Sequence edits in an antibody Fv designed against acylphosphatase

The target is acylphosphatase from Coriobacteriales.

Target sequence: MRRIRLSFTGEVQGVGFRWTARIVAERVGCSGWVRNECDGSVSMELQGTNEQISAWFGGFAGVYAHRPLDYRIARKEDVEPVRGERGFAVRF

Starting Fv, with VH and VL each numbered sequentially: VH: QVQLLESGGGLVQPGGSLRLSCAASGFNFFFYIMSWVRQAPGKGLEWVSGINGVIDAIYYADSVKGRFTISRDNSKNTLYLQMNSLRAEDTAVYYCARFDELDDGSTYIAYWGQGTLVTVSS VL: QSVLTQPPSASGTPGQRVTISCSGSSSNIGRGYVSWYQQLPGTAPKLLIYKNNERPSGVPDRFSGSKSGTSASLAISGLQSEDEADYYCSAIDSSTGYYVFGGGTKLTVL

A model of the two together, with the target as the first chain:
């Protein structure tokens, strides 16, 4: 079990980013949360096995393969896993 | 140990059909983007088709659209390529490929099968 | 015609350093990551470099990659006879969503 904290920058708010993140996380079995930040970025914590996390990135990128979304991963860090966490929430 | 084993290649007449299979083992097949890549004799690599099962997305190169169909059977850990209306220019070695995606957005073919030869000739 | 452009051939003598270029565009190399594949005669390709400059386990450190702008380069230092192979660069092209390869470079060790 691994947990990462991510910050996304670019044109990431108001474009369905958080809902796509949740749908993909649910499909691969990742837990965590995603939130818009006041500075225009999107913050996320994603928890799963290495395979599940990799599948999340593959699925998320695949949604935008023919309609590129202008975003960057500005920050990525490992954080402590949350034992027993279930589901993936859009936070406000 | 990741293994990808292609089969189904052979000699076929123009306009004919073949179905390629790729038996996968050693990983959770659902989680990975799977693709076919081909190489004509003496030529370079050409991506043909891919399937992203996480989002139910299928992609084809323009050269094969409408003639080739990629599919997978997760219960058998098998990737397929149905090739119809074959042409001489489809003659190639066909490789099964597993993509990896890293948590920084990088994507690459981590594993290749041995390839199966398709020859389209009168 | 390849989306990514490589020289069709390169050569060197044992012990020398050889570079292989890969030229793309803002929709592929300029936006994302480059990978390189080695294909020995009569065999399947194998991953050589990913993430512009990372080596998978088992690839000697004399292979290195770099990326600048819309171009990438593979460098092979201390050239050895077993390095004689075809080399392909690759990237995702965001304009099509396809995975694209360079045309390949045949490396000859003299």
């Amino acid at each position: 079990m691994r947990r990462i904290r991510l910050s996304f920058t670019g044109e990431v708010q108001g474009v369905g980013f958080r809902w796509t993140a949740r749908i993909v996380a649910e499909r691969v079995g990742c837990s965590g949360w995603v939130r818009n930040e006041c500075d225009g970025s999107v913050s996320m914590e994603l928890q799963g096995t290495n395979e599940q996390i990799s599948a999340w990135f593959g699925g998320f990128a695949g949604v935008y393969a023919h309609r590129p979304l202008d975003y960057r991963i500005a920050r990525k860090e490992d954080v402590e896993p949350v034992r027993g966490e279930r589901g993936f929430a859009v936070r406000f | 140990q990741v293994q990808l084993l292609e089969s189904g290649g052979g000699l076929v007449q123009p306009g004919g059909s073949l179905r390629l299979s790729c038996a996968a083992s050693g990983f959770n097949f659902f989680f990975y983007i799977m693709s076919w890549v081909r190489q004509a004799p003496g030529k370079g690599l050409e991506w043909v088709s891919g399937i992203n099962g996480v989002i139910d997305a299928i992609y084809y190169a323009d050269s094969v659209k409408g003639r080739f169909t990629i599919s997978r059977d997760n219960s058998k850990n098998t990737l397929y390529l149905q090739m119809n209306s074959l042409r001489a220019e489809d003659t190639a070695v066909y490789y099964c490929a597993r993509f990896d995606e890293l948590d920084d957005g990088s994507t690459y073919i981590a594993y290749w099968g041995q390839g199966t030869l398709v020859t389209v000739s009168s | 015609q390849s989306v990514l452009t490589q020289p069709p051939s390169a050569s060197g003598t044992p012990g020398q350093r050889v570079t292989i270029s890969c030229s793309g565009s803002s929709s592929n190399i300029g936006r994302g990551y480059v990978s390189w594949y080695q294909q020995l005669p009569g065999t399947a390709p194998k991953l050589l470099i990913y993430k512009n400059n990372e080596r998978p386990s088992g690839v000697p450190d004399r292979f290195s990659g770099s990326k600048s702008g819309t171009s990438a380069s593979l460098a092979i230092s201390g050239l050895q006879s077993e390095d004689e192979a075809d080399y392909y660069c690759s990237a995702i092209d965001s304009s099509t969503g396809y995975y694209v390869f360079g045309g390949g470079t045949k490396l000859t060790v003299l």

All structures and binding changes described here are computed predictions rather than experimental observations.

Following VH F27L, the target is predicted to be bound about as well as by the starting design, which remains the reference. Neither phenylalanine nor leucine at this CDR-H1 position keeps a stable contact with the target, consistent with the neutral result.

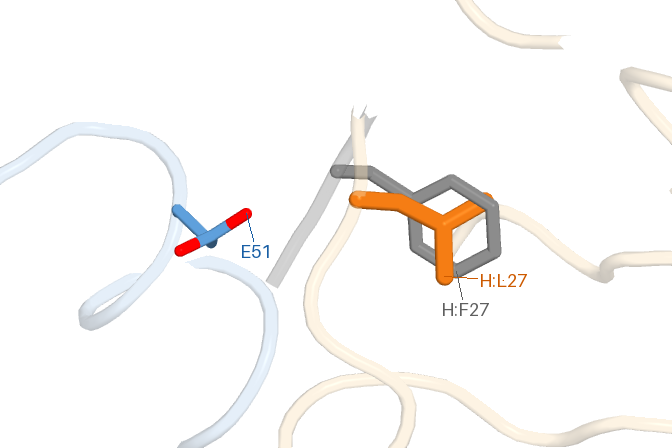
VH F27L is shown with target Glu51, with the old side chain in gray, the new one in orange and the target in blue. Each close-up shows one of several predicted models, with close polar atoms joined by dashes; the text counts only contacts that most of the models share.

For the VH E101T mutant, binding is expected to increase, and it becomes the reference. Both residues at this CDR-H3 position make a backbone hydrogen bond to target Ser54 and lie against target Phe57 and Gly58. The unchanged contacts do not explain the gain, although a short, neutral side chain may be easier to bury here than a carboxylate.

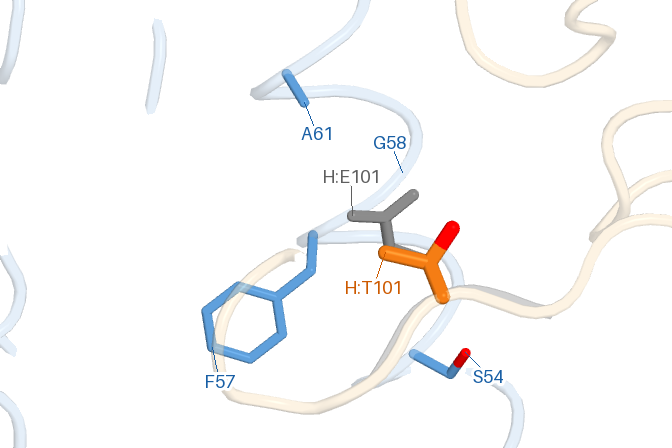
VH E101T is shown with target Ser54, Phe57, Gly58 and Ala61.

With VH F27Y and VH G53E together, predicted affinity rises sharply, and both edits are carried forward. In CDR-H2, VH Gly53 only grazes target Arg27, whereas Glu53 forms a backbone hydrogen bond to it and may complement its charge. VH Tyr27 comes marginally within reach of target Glu51. In CDR-L3, VL Gly97 gains a backbone hydrogen bond to target His66, and VL Tyr98 settles against target Ala65. Neither edit is tested alone, so the credit cannot be divided.

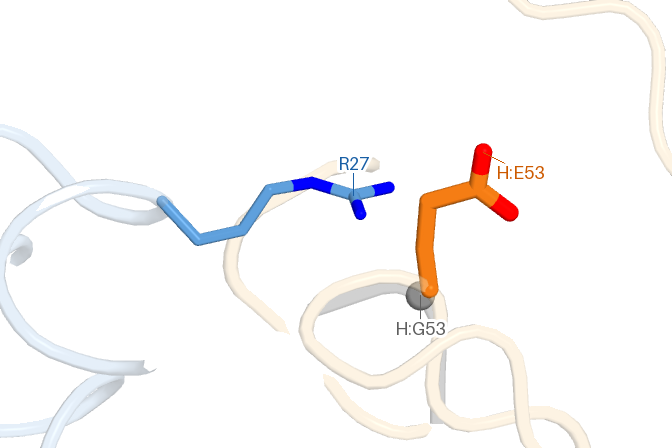
VH G53E is shown with target Arg27.

Following VH F31Y, modelled binding is about the same, and the reference is kept. Either ring at this CDR-H1 position rests on target Glu51, Gln52 and Ala55. Tyrosine gives up the contact with target Val28, and its hydroxyl brings no evident benefit.

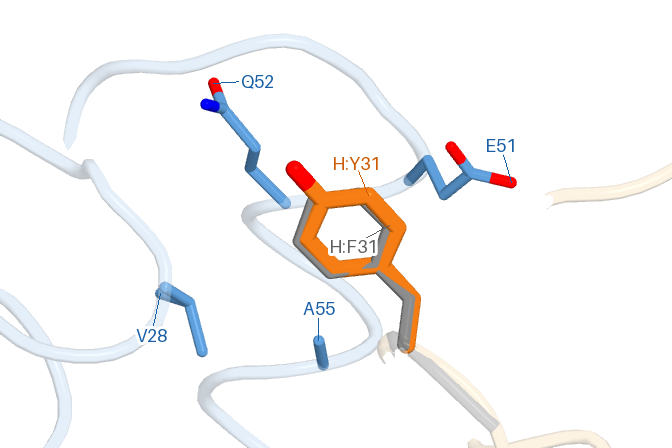
VH F31Y is shown with target Val28, Glu51, Gln52 and Ala55.

For the mutant combining VH N28Q and VH I55F, binding is expected to decrease greatly, and both edits are discarded. In the reference, VH Asn28 in CDR-H1 only brushes target Glu51, while VH Ile55 in CDR-H2 fits against target Gly59, Gly62 and Val63. The mutant cannot be placed reliably on the target, so its contacts are unknown. A phenyl ring may be too bulky for this glycine-rich helix face, but the effects of the two edits cannot be separated.

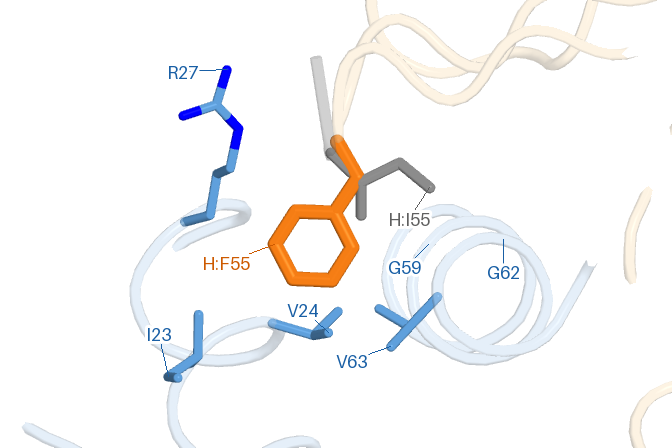
VH I55F is shown with target residues including Arg27, Gly59, Gly62 and Val63.

With VH V54Q and VL G97S, predicted affinity falls far below that of the reference. In CDR-H2, VH Gln54 keeps the valine's contact with target Val28 but loses target Gly59. In CDR-L3, VL Gly97 bonds only to target His66, whereas Ser97 lies against target Ala65 and His66 and hydrogen-bonds to their backbone. VH Ile33 also reaches target Gly58, but VL Thr96 loses its bond to target His66. The added contacts apparently fail to offset the disruption, which either edit could cause.

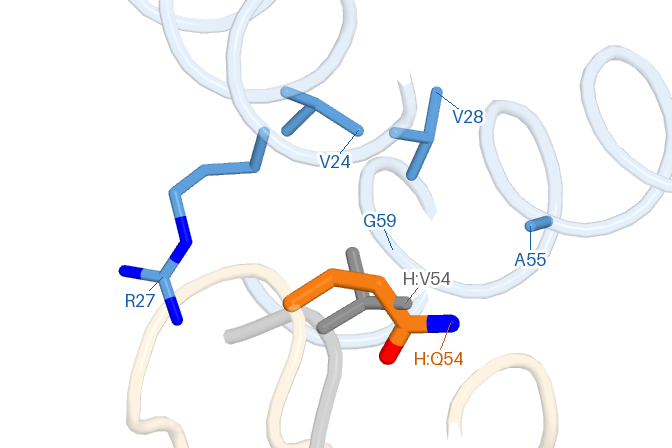
VH V54Q is shown with target Val24, Arg27, Val28, Ala55 and Gly59.

Following VL Y98G, the target is predicted to be bound less well than by the reference. Removing this CDR-L3 ring abolishes its packing against target Ala65, and VL Gly97 loses its bond to target His66. The tyrosine probably both supplies contact surface and steadies the loop.

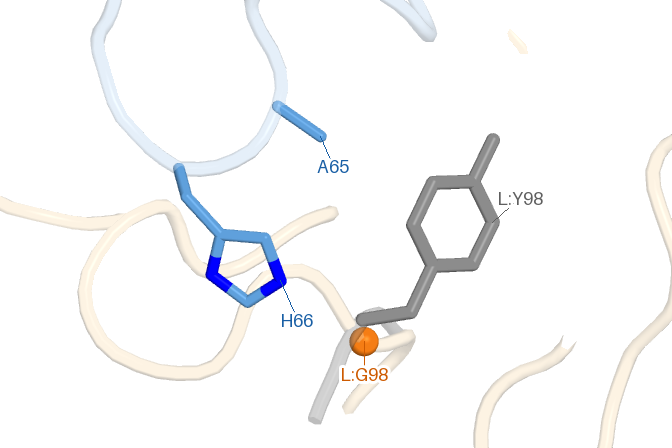
VL Y98G is shown with target Ala65 and His66.

For the VH Y59D mutant, binding is expected to decrease relative to the reference. This CDR-H2 edit trades aromatic packing against target His66 for a hydrogen bond to it. VL Arg31, Gly97 and Tyr98 also lose their contacts with target Pro68, His66 and Ala65, respectively, suggesting that the ring helps hold this target loop against VL.

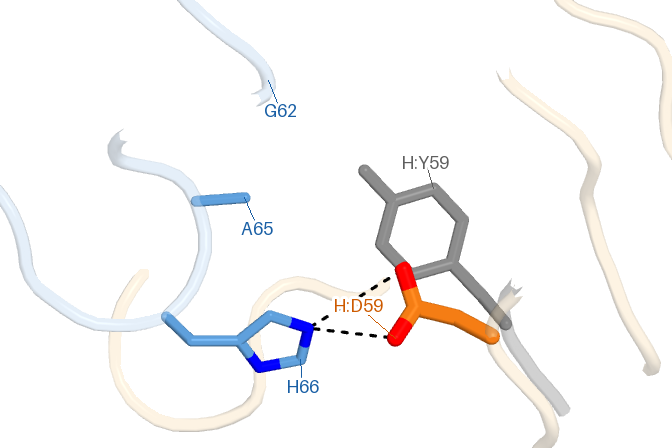
VH Y59D is shown with target Gly62, Ala65 and His66.

With VH D103E, predicted affinity rises, and the mutant becomes the reference. In CDR-H3, VH Asp103 forms a salt bridge with target Arg2 and lies against target Phe57 and Lys76. Glutamate retains these contacts and adds a salt bridge to target Lys76 and packing against target Ile53. The reach of the extra methylene appears to outweigh the loss of the bond between VH Thr101 and target Ser54.

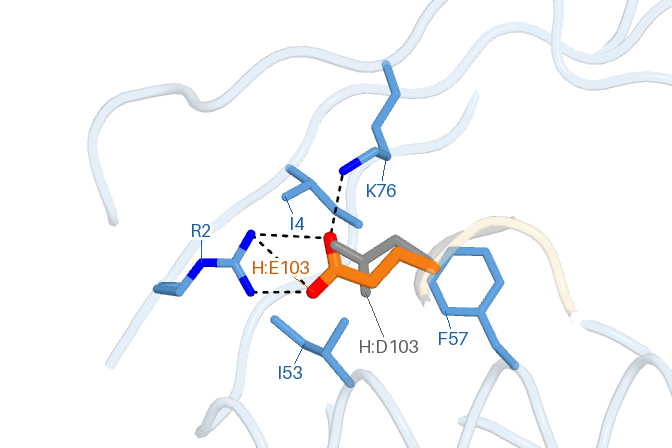
VH D103E is shown with target Arg2, Ile4, Ile53, Phe57 and Lys76.

Following VL T96L, modelled binding is weaker than that of the reference. In CDR-L3, VL Thr96 makes a backbone hydrogen bond to target His66, which leucine scarcely reaches. VH Tyr59 and VL Gly97 also lose target His66, and VL Tyr98 loses target Ala65, so the hydrophobic side chain may alter how the loop sits.

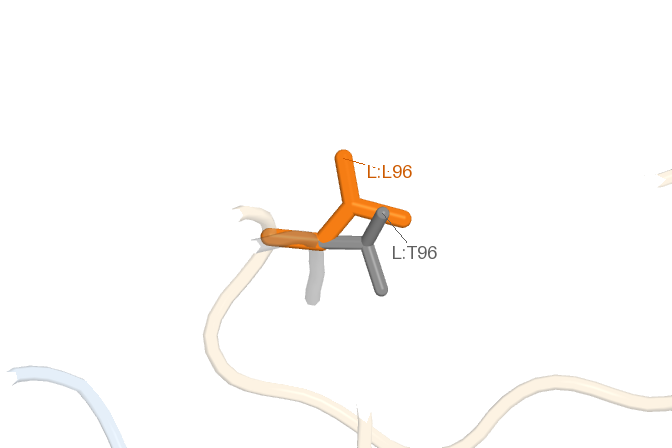
VL T96L is shown with no target residue near enough to draw.

For the VH N52L mutant, binding is expected to decrease, and the reference stands. In CDR-H2, VH Asn52 hydrogen-bonds to the backbone of target Gly58. Leucine is similar in size but lacks the amide and only skims target Gly58, Gly59 and Gly62, while VH Val54 loses target Gly59. The amide probably anchors the loop to this helix.

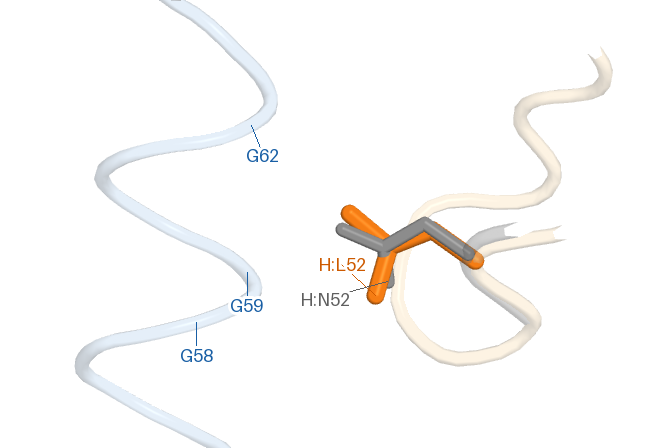
VH N52L is shown with target Gly58, Gly59 and Gly62.

With VL T96S, predicted affinity stays about where it was, and the edit is not adopted. Serine preserves the backbone hydrogen bond to target His66, suggesting that the threonine methyl group contributes little.

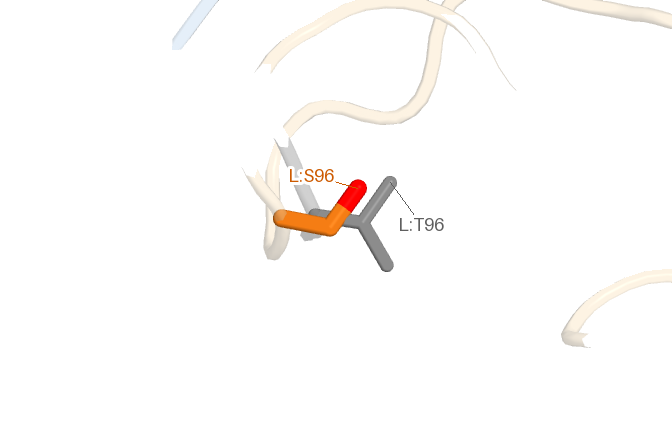
VL T96S is shown with no target residue within drawing distance.

Following VH G105R, the target is predicted to be bound far more weakly than by the reference. In CDR-H3, VH Gly105 lightly touches target Phe57 and Ala61. Arginine instead lies against target Tyr71 and bonds to its backbone, and VH Thr101 regains its bond to target Ser54. However, VH Glu103 loses target Ile53, and VH Tyr59 and VL Gly97 lose target His66. Making room for the long side chain may displace the wider interface.

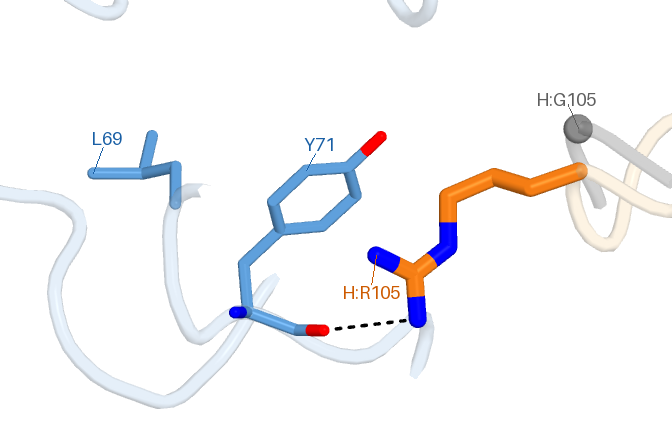
VH G105R is shown with target Leu69 and Tyr71.

For the VL T96Q mutant, binding is expected to stay roughly level with the reference, which is retained. Like threonine and serine, glutamine keeps the backbone hydrogen bond to target His66. Because leucine does not, polarity appears to matter more than size here.

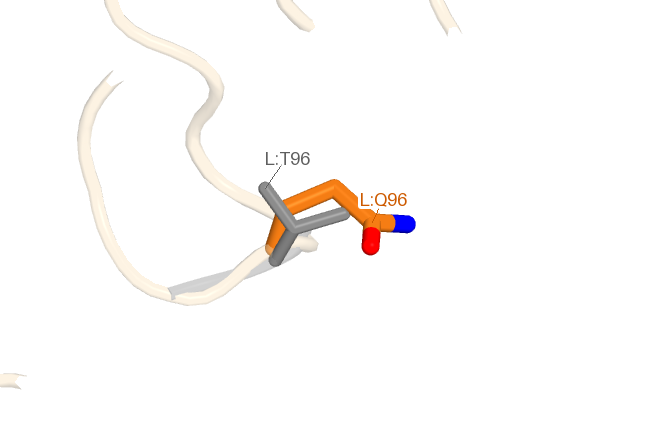
VL T96Q is shown with no target residue close enough to include.

With VL R31K, predicted affinity falls, and arginine is kept. In CDR-L1, VL Arg31 rests against target Pro68, which lysine hardly contacts. VL Gly97 and Tyr98 also lose target His66 and Ala65, respectively. As the charge is conserved, the reach or flat shape of the guanidinium group is the likelier requirement.

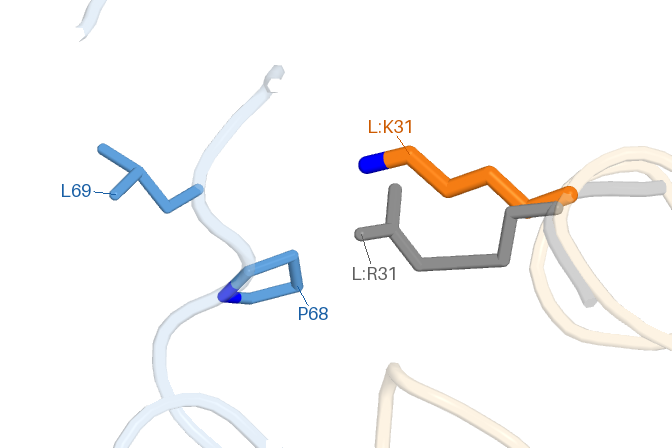
VL R31K is shown with target Pro68 and Leu69.

The best design overall carries VH F27Y, G53E, E101T and D103E. It is predicted to bind far better than the starting Fv, and its interface is modelled with confidence.

Final Fv: VH: QVQLLESGGGLVQPGGSLRLSCAASGYNFFFYIMSWVRQAPGKGLEWVSGINEVIDAIYYADSVKGRFTISRDNSKNTLYLQMNSLRAEDTAVYYCARFDTLEDGSTYIAYWGQGTLVTVSS VL: QSVLTQPPSASGTPGQRVTISCSGSSSNIGRGYVSWYQQLPGTAPKLLIYKNNERPSGVPDRFSGSKSGTSASLAISGLQSEDEADYYCSAIDSSTGYYVFGGGTKLTVL

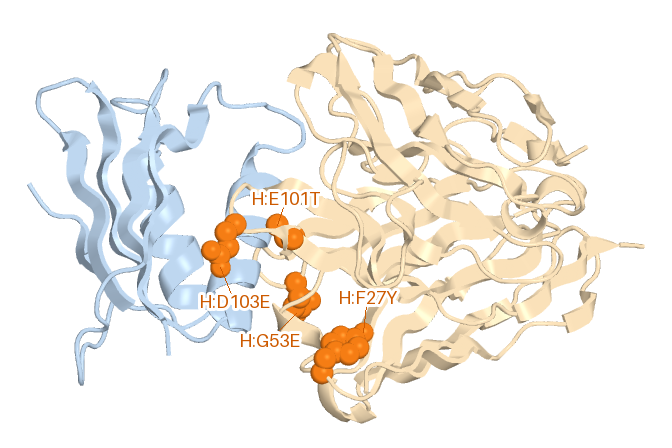
The final complex is shown with the target in pale blue, the Fv in pale orange and the side chains that differ from the start as orange spheres.

Against this target, the predictions favor a CDR-H3 with glutamate at VH 103, long enough to bridge target Arg2 and Lys76, and neutral threonine rather than glutamate at VH 101 beside target Phe57. Along the target helices, they favor an amide at VH 52 for the backbone of target Gly58 and accept either phenylalanine or tyrosine at VH 31. VH Tyr27 with Glu53 is also favored, as are the aliphatic VH Val54 and Ile55, although this evidence comes from paired edits.

At the target loop spanning Ala65 to Pro68, the predictions favor tyrosines at VH 59 and VL 98, arginine at VL 31 and a polar residue at VL 96. They argue against a bulky replacement for VH Gly105, leucine at VH 52 or VL 96, and edits that gain a local hydrogen bond at the expense of the existing contacts around target His66.